An arginine projects from an exposed β-strand of the CarD family transcriptional regulator from Truepera sp., placing a positive charge beside a tyrosine and a patch of hydrophobic side chains. This protein is our target, and the binder is a 64-residue minibinder. All structures and binding outcomes here are computed predictions, without experimental support.

Target sequence: MKEPQKSFKNGDQVVLPPYGVGIVSGTTTRTVAGTANQYYQVDFPNGTSRAYVPVAAPQVAGLRPALTPEEVQGVLERLNNGRINLPKQWAARHRRVTEILSSGDPYQIATLASELRRWDLERGLPDLDRQAYRRALRLLAGEISAVLSVSPKEARALMDAGEDDELN

Starting binder: MSKYGIRKEKEVIAPSEDGKELRKYTMKVEITPEIVIITLKNSEETIIYILDEDEALDEALKLL

In silico complex, binder last:
């Protein structure tokens, strides 16, 4: 029997959108809706939530490895220096922002947050753009906190430290 | 990737992890074009199943 390609091992730190960062704690066979399959068990930090993600195709569920600490540094740099052209018309901008936030790509999300921070400093943000900005920061802080083993407050402090670079 | 899937809630009884007891949950089923998400929730825990097979989708629809 050929083994399915294993993407994850027990102990691996992973992200499962929209639930956030979790730890793979093992695999198990379960019968769900009449069908028996193998699942990764993903445990979340609150201790009371867990998810079962198919071993055969975890990427269909959106399951991915968490960033490495080196990749987190790249995301923090992108949060400081990222630039993107956002439409001035609010409807087109909302569509673009929603695409980026839904992508699950922390580099794109950091780039968006960097641009929106500049808009906020220059002219302030309309309510929908402010909601998007806060959501982008929340997503980044959650993953950074988990990857670096720091509190959410410490993760946010790392993200905010780059704001001083805009004075340069 | 629909913002809205078919969503149903009903009470179900399922075995505990060790199989020694039956536990009561509120079951919610969400269906998207690519996956089915089944959430079992009670006061103590939340359990999420993600199903990605066409056959699993057909079987999940029978739960609704």
């Amino acid at each position: 029997m050929k083994e399915p390609q294993k993407s994850f091992k027990n102990g691996d730190q992973v992200v499962l959108p929209p639930y956030g960062v979790g730890i793979v704690s093992g695999t198990t066979t379960r019968t769900v809706a009449g069908t028996a399959n193998q699942y990764y068990q993903v445990d979340f930090p609150n201790g009371t939530s867990r998810a079962y993600v198919p071993v055969a195709a975890p990427q269909v569920a959106g399951l991915r490895p968490a960033l490495t600490p080196e990749e987190v540094q790249g995301v923090l740099e992108r949060l400081n220096n990222g630039r993107i052209n956002l439409p001035k018309q609010w409807a087109a901008r909302h569509r673009r922002v929603t695409e980026i936030l839904s992508s699950g790509d922390p580099y794109q999300i950091a780039t968006l947050a960097s641009e929106l921070r500049r808009w906020d400093l220059e002219r302030g943000l309309p309510d929908l753009d402010r909601q998007a900005y806060r959501r982008a920061l929340r997503l980044l802080a959650g993953e950074i906190s988990a990857v670096l083993s720091v509190s959410p407050k410490e993760a946010r402090a790392l993200m905010d430290a780059g704001e001083d670079d805009e004075l340069n | 990737m629909s913002k809205y899937g078919i969503r149903k809630e009903k009470e179900v009884i399922a075995p505990s992890e060790d199989g020694k007891e039956l536990r009561k949950y509120t079951m919610k089923v969400e269906i998207t074009p690519e996956i089915v998400i089944i959430t079992l929730k009670n006061s103590e825990e939340t359990i999420i199943y993600i199903l990605d097979e066409d056959e699993a989708l057909d079987e999940a629809l029978k739960l609704l």

The binder's fourth strand pairs with the target, its Thr46, Ile48 and Ile50 making backbone hydrogen bonds along target Thr48, Arg50 and Tyr52. Arg50 is that projecting arginine, and it forms salt bridges with binder Glu17 and Glu45. Each trial mutates the current lead, initially the starting binder.

## Trial 1: The pairing strand

Grafting I48E, Y49L and D52V onto the current lead greatly loosens its predicted grip. In the lead, Ile48 rests against target Tyr19 and Ala51, while Tyr49 meets target Arg30, Val32 and Tyr52. The variant cannot be placed reliably. Burying a charge at position 48 is a plausible cause, but no mutation is isolated.

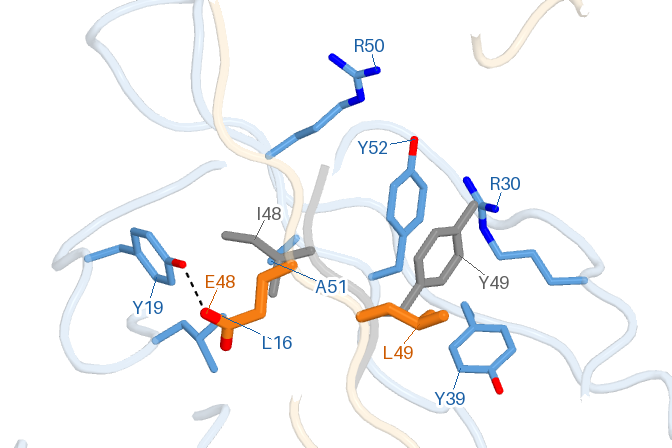
I48E and Y49L near target Tyr19, Arg30 and Tyr52, with old side chains gray, new ones orange and target residues blue. Here and below, any dashes link polar atoms that lie close in one sampled model; some don't hold up in repeat predictions, and the text doesn't count them.

## Trial 2: Loop, strand and helix

Next come E17F, I48A and A60N. This binder is predicted to bind far more weakly than the current lead, and has no dependable pose. Phenylalanine cannot replace Glu17's salt bridges to target Arg30 and Arg50, and alanine offers less hydrophobic surface than Ile48, so the losses may compound.

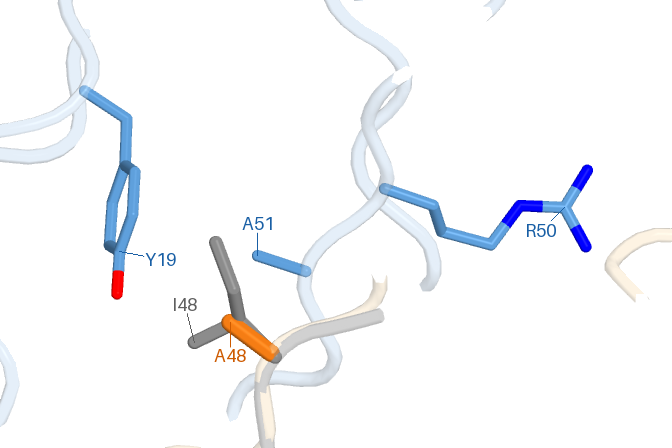
I48A beside target Tyr19, Arg50 and Ala51.

## Trial 3: Charges along the strand

Together, E45D, I47K and D52A hurt predicted binding. Binder Asp45 loses the salt bridge to target Arg50. Where Ile47 lies against target Arg50 and Tyr52, lysine only grazes the arginine. Binder Tyr49 also loses its hydrogen bond to target Arg30.

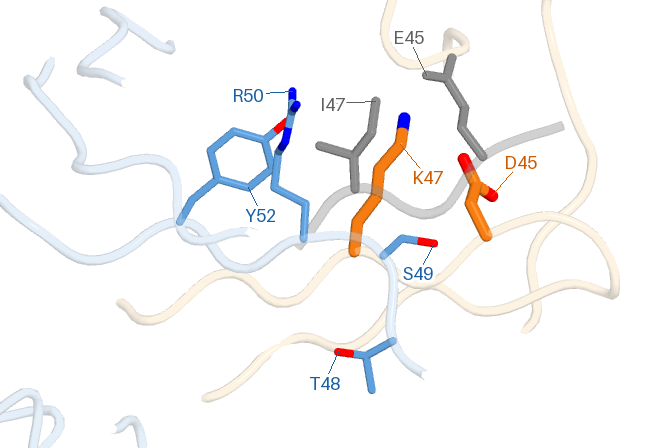
I47K and E45D near target Arg50 and Tyr52.

## Trial 4: Hydrophobic shapes

What I48L, Y49I and L51W do is sharply reduce modelled binding. The lead's Leu51 sits against target Val32 and Tyr39, where tryptophan may be too bulky. All the replacements are hydrophobic, which suggests that shape also matters, although no trustworthy pose is available to show how.

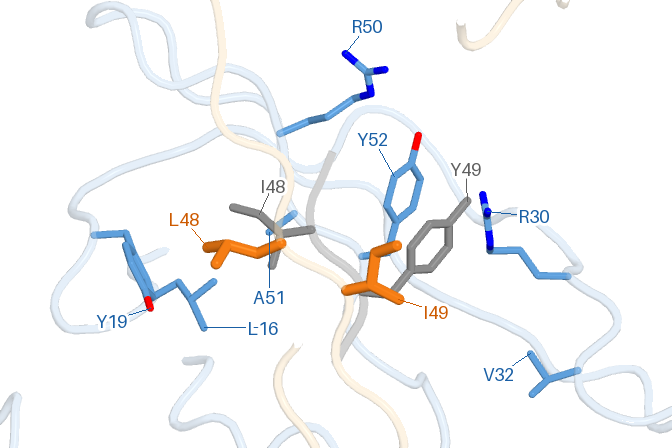
I48L and Y49I among target Tyr19, Arg30, Val32 and Tyr52.

## Trial 5: A hydroxyl and a proline

For the Y49F and D52P variant, predicted binding stays about the same. Binder Phe49 gives up the hydrogen bond to target Arg30 and the contact with Val32, yet its ring still lies against target Arg30 and Tyr52. Binder Pro52 newly meets target Pro54. The hydroxyl seems dispensable, unless the proline compensates. Neither mutation is kept.

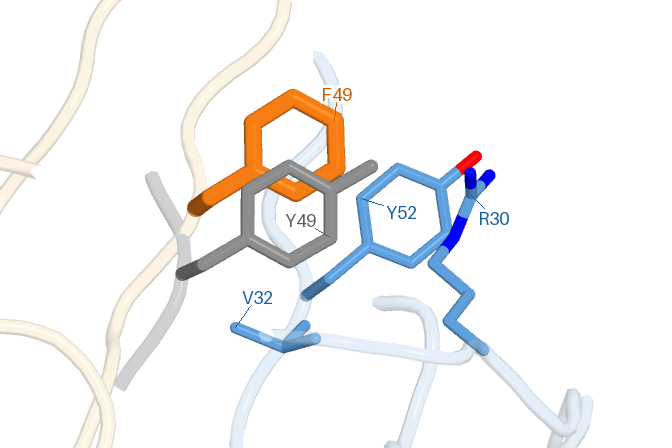
Y49F beside target Arg30, Val32 and Tyr52.

## Trial 6: Positions 47 and 52

Adding I47K and D52A to the current lead loosens its predicted grip. Binder Lys47 again loses target Tyr52 and scarcely reaches Arg50. The bridge from binder Glu45 to target Arg50 disappears, as does the bond from binder Tyr49 to target Arg30. Lysine probably fits poorly here, trading a compact hydrophobic surface for a positive charge beside arginine.

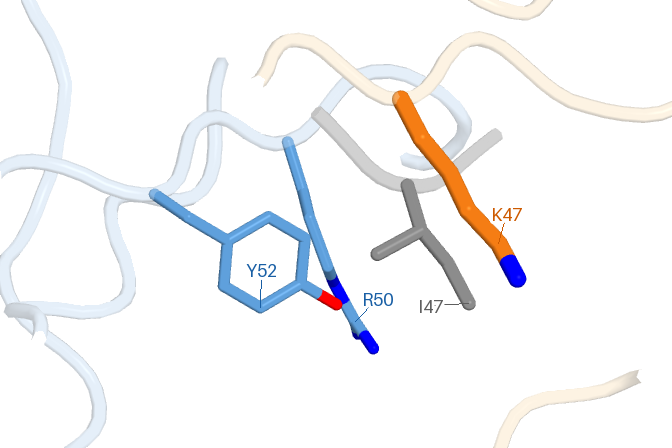
I47K beside target Arg50 and Tyr52.

## Trial 7: The loop before the strand

Now consider E44K and E45D. This binder is expected to bind more weakly than the current lead. Position 44 only brushes target Thr48 before and after, while the shorter Asp45 loses the salt bridge to target Arg50. A less acidic loop may be less attracted to that arginine.

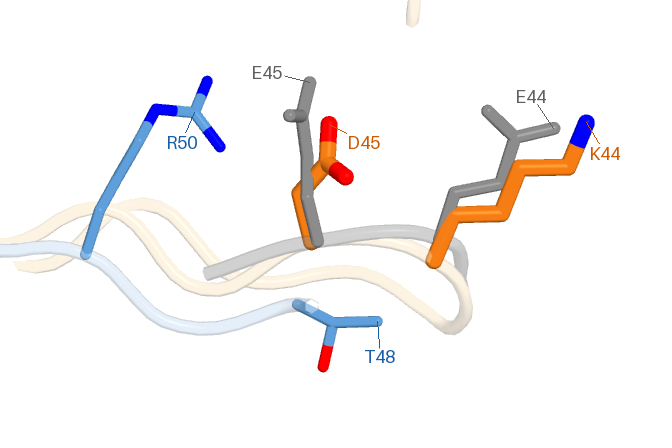
E45D and E44K near target Thr48 and Arg50.

## Trial 8: Positions 45 and 52

Combining E45D with D52A neither helps nor hurts predicted binding appreciably, and the lead stands. This time binder Asp45 keeps the bridge to target Arg50, and binder Ala52 contacts target Val60. Since this pair is tolerated, I47K is the likely liability in trials 3 and 6.

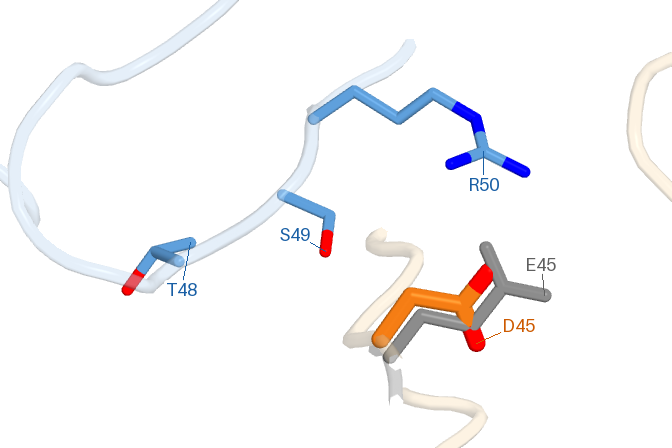
E45D near target Thr48, Ser49 and Arg50.

## Trial 9: A reversed charge and a larger ring

What E45R, Y49W and L63M do is leave computed binding roughly as it is, and none is carried forward. Binder Arg45 sits near the like charge of target Arg50, but hydrogen-bonds to the backbone of target Thr48. Binder Trp49 retains packing with target Arg30 and Tyr52 and reaches Tyr39. These gains may offset the losses, which include binder Glu17's bridge to target Arg30.

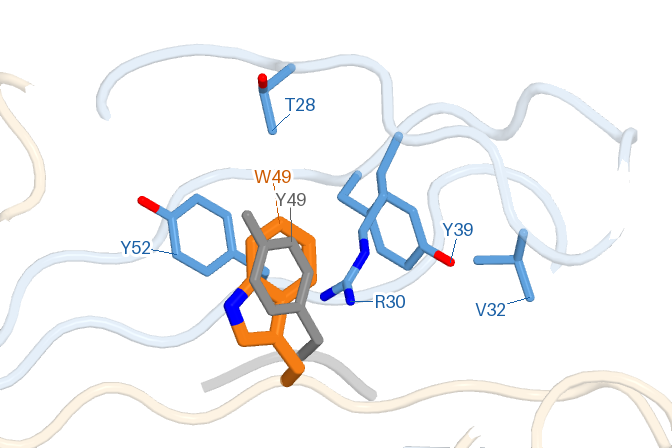
Y49W among target Arg30, Tyr39 and Tyr52.

## Trial 10: Glycine in the strand

For the E34Q and I48G variant, predicted binding deteriorates. Position 34 remains at the fringe of target Val60. Binder Gly48 preserves the backbone pairing but has no side chain for target Tyr19 and Ala51. New contacts elsewhere, including a hydrogen bond from binder Thr39 to target Tyr19, apparently cannot compensate.

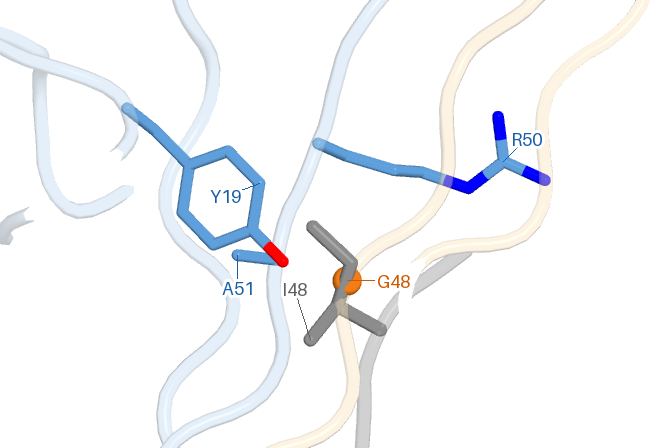
I48G beside target Tyr19, Arg50 and Ala51.

## Trial 11: Aspartates in loops

Grafting E17D and N42D onto the current lead improves its predicted grip, and this variant becomes the lead. Binder Asp17 keeps the bridges to target Arg30 and Arg50 and the hydrogen bond to Tyr52. It adds a backbone hydrogen bond to target Arg30 and nestles against Arg50 and Tyr52, although binder Ile47 leaves Arg50. Binder Asp42 makes no lasting contact, so the shorter acid's closer fit is the likelier explanation, though it is not tested alone.

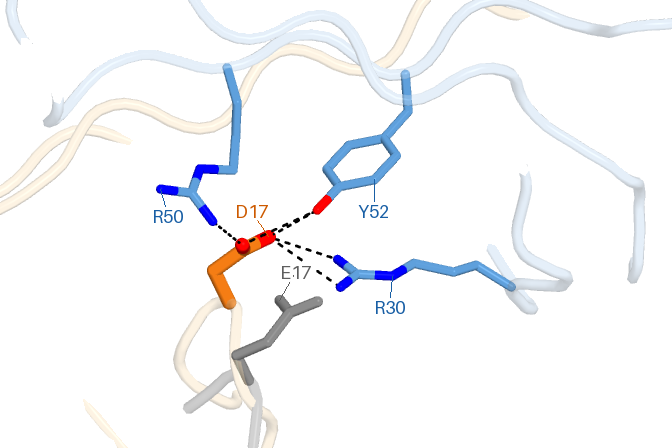
E17D among target Arg30, Arg50 and Tyr52, with the old binder laid onto the new pose.

## Trial 12: Positions 34, 48 and 59

Take E34R, I48A and E59D. This binder is predicted to bind more weakly than the current lead. Binder Ala48 still touches target Ala51 but no longer reaches Tyr19, and binder Ile50 and Leu51 lose target Pro54 and Val32, respectively. Hydrogen bonds from binder Arg34 to target Val60's backbone and from binder Asp59 to target Thr35 seem not to repay the lost packing.

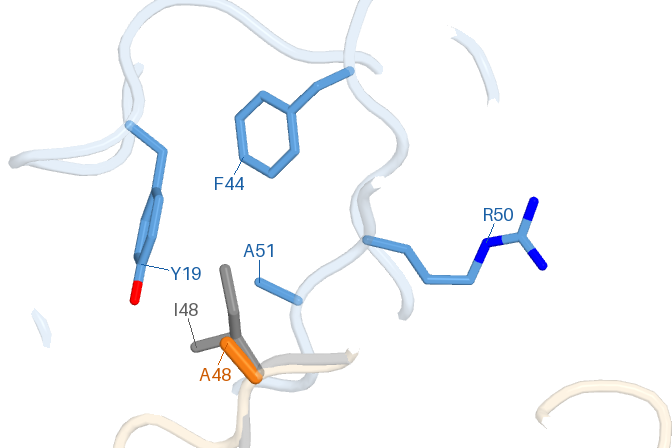
I48A near target Tyr19, Phe44 and Ala51.

## Trial 13: An isomer and two acids

Together, D17E, I48L and E55A badly hurt predicted binding, leaving no credible pose. D17E restores the starting residue, and E55A removes a side chain that hydrogen-bonds to target Asn37. As in trial 4, leucine may suit the strand less well than β-branched isoleucine, but neither trial isolates it.

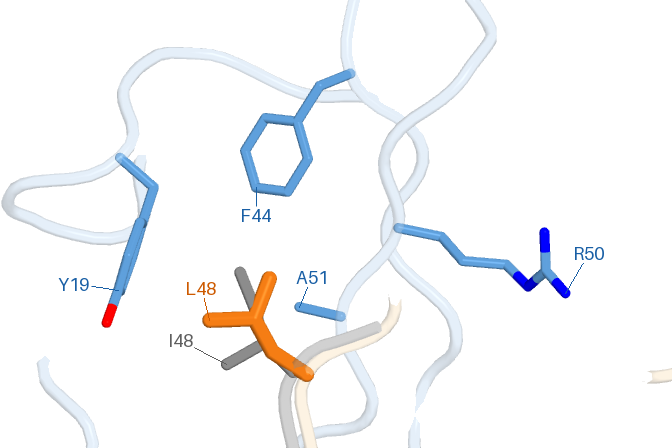
I48L near target Tyr19, Phe44 and Ala51.

## Trial 14: Glutamates in the strand

What I48E, Y49V and I50E do is greatly reduce expected binding. The lead's Ile50 lies among target Leu16, Pro54 and Ala61. The variant's placement is uncertain, but acids at 48 and 50 would face largely nonpolar surfaces, and valine removes the ring at 49.

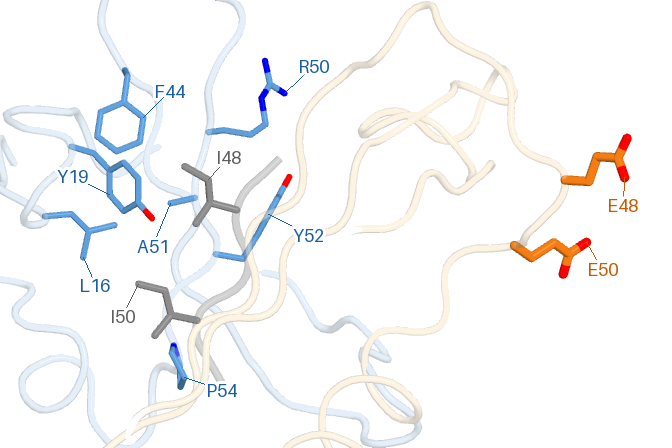
I48E and I50E near target Leu16, Tyr19 and Pro54, with the variant laid onto the earlier design's pose.

## Trial 15: Peripheral charges

For the K28I, E34K and E53R variant, predicted binding improves, making it the current lead. Binder positions 28, in the second strand, and 53, in the helix, make no consistent target contact before or after. Loop position 34 still only skims target Val60, and binder Ile50 loses target Pro54. The contacts do not explain this gain.

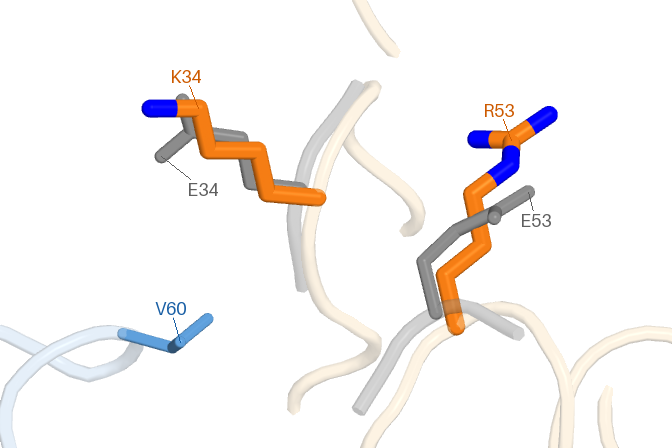
E34K and E53R with target Val60.

## Trial 16: Loop and helix

Introducing T32G and E59N leaves the current lead's predicted grip about unchanged, and neither is kept. Position 32 stays off the interface. Binder Asn59 exchanges packing against target Ala33 for a hydrogen bond to its backbone, apparently an even trade, while binder Glu55 picks up target Thr35.

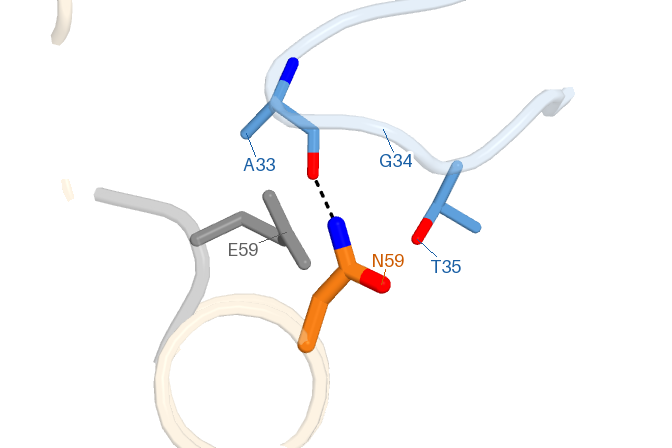
E59N near target Ala33, Gly34 and Thr35, with the old binder laid onto the new pose.

## What the target wants

The best design comes from trial 15 and carries E17D, K28I, E34K, N42D and E53R. Its interface is confidently modelled, and it is predicted to bind far better than the start.

Final binder: MSKYGIRKEKEVIAPSDDGKELRKYTMIVEITPKIVIITLKDSEETIIYILDRDEALDEALKLL

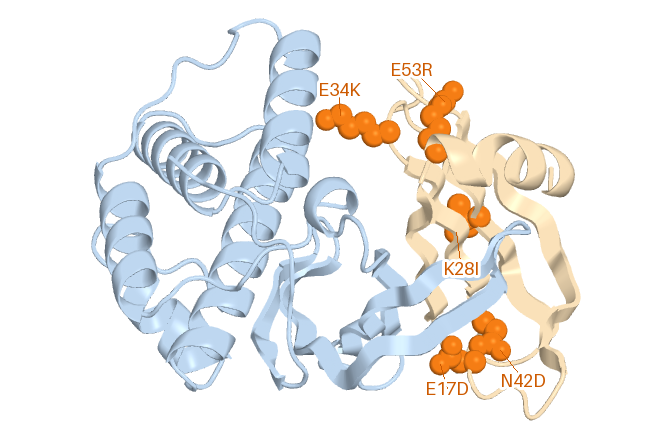
The final complex, with the target pale blue, the binder pale orange and side chains that differ from the start as orange spheres.

The predictions favor a binder strand paired with the backbone of target Thr48, Arg50 and Tyr52. Along it, they favor isoleucine at 47 against target Tyr52, at 48 against target Tyr19 and Ala51, and at 50 against target Leu16 and Ala61, with leucine at 51 against target Val32 and Tyr39. The evidence for 50 and 51 is thinner, since each changes only alongside 48 and 49. Position 49 appears to need an aromatic ring against target Arg30 and Tyr52, with tyrosine, phenylalanine and tryptophan all accommodated.

Beside the strand, the predictions favor an acid at 17, preferably aspartate, bridging target Arg30 and Arg50, while position 45 is more forgiving. They disfavor lysine at 47, losing the ring at 49, and replacing Ile48: every variant that alters it fares worse, though always in company with other mutations.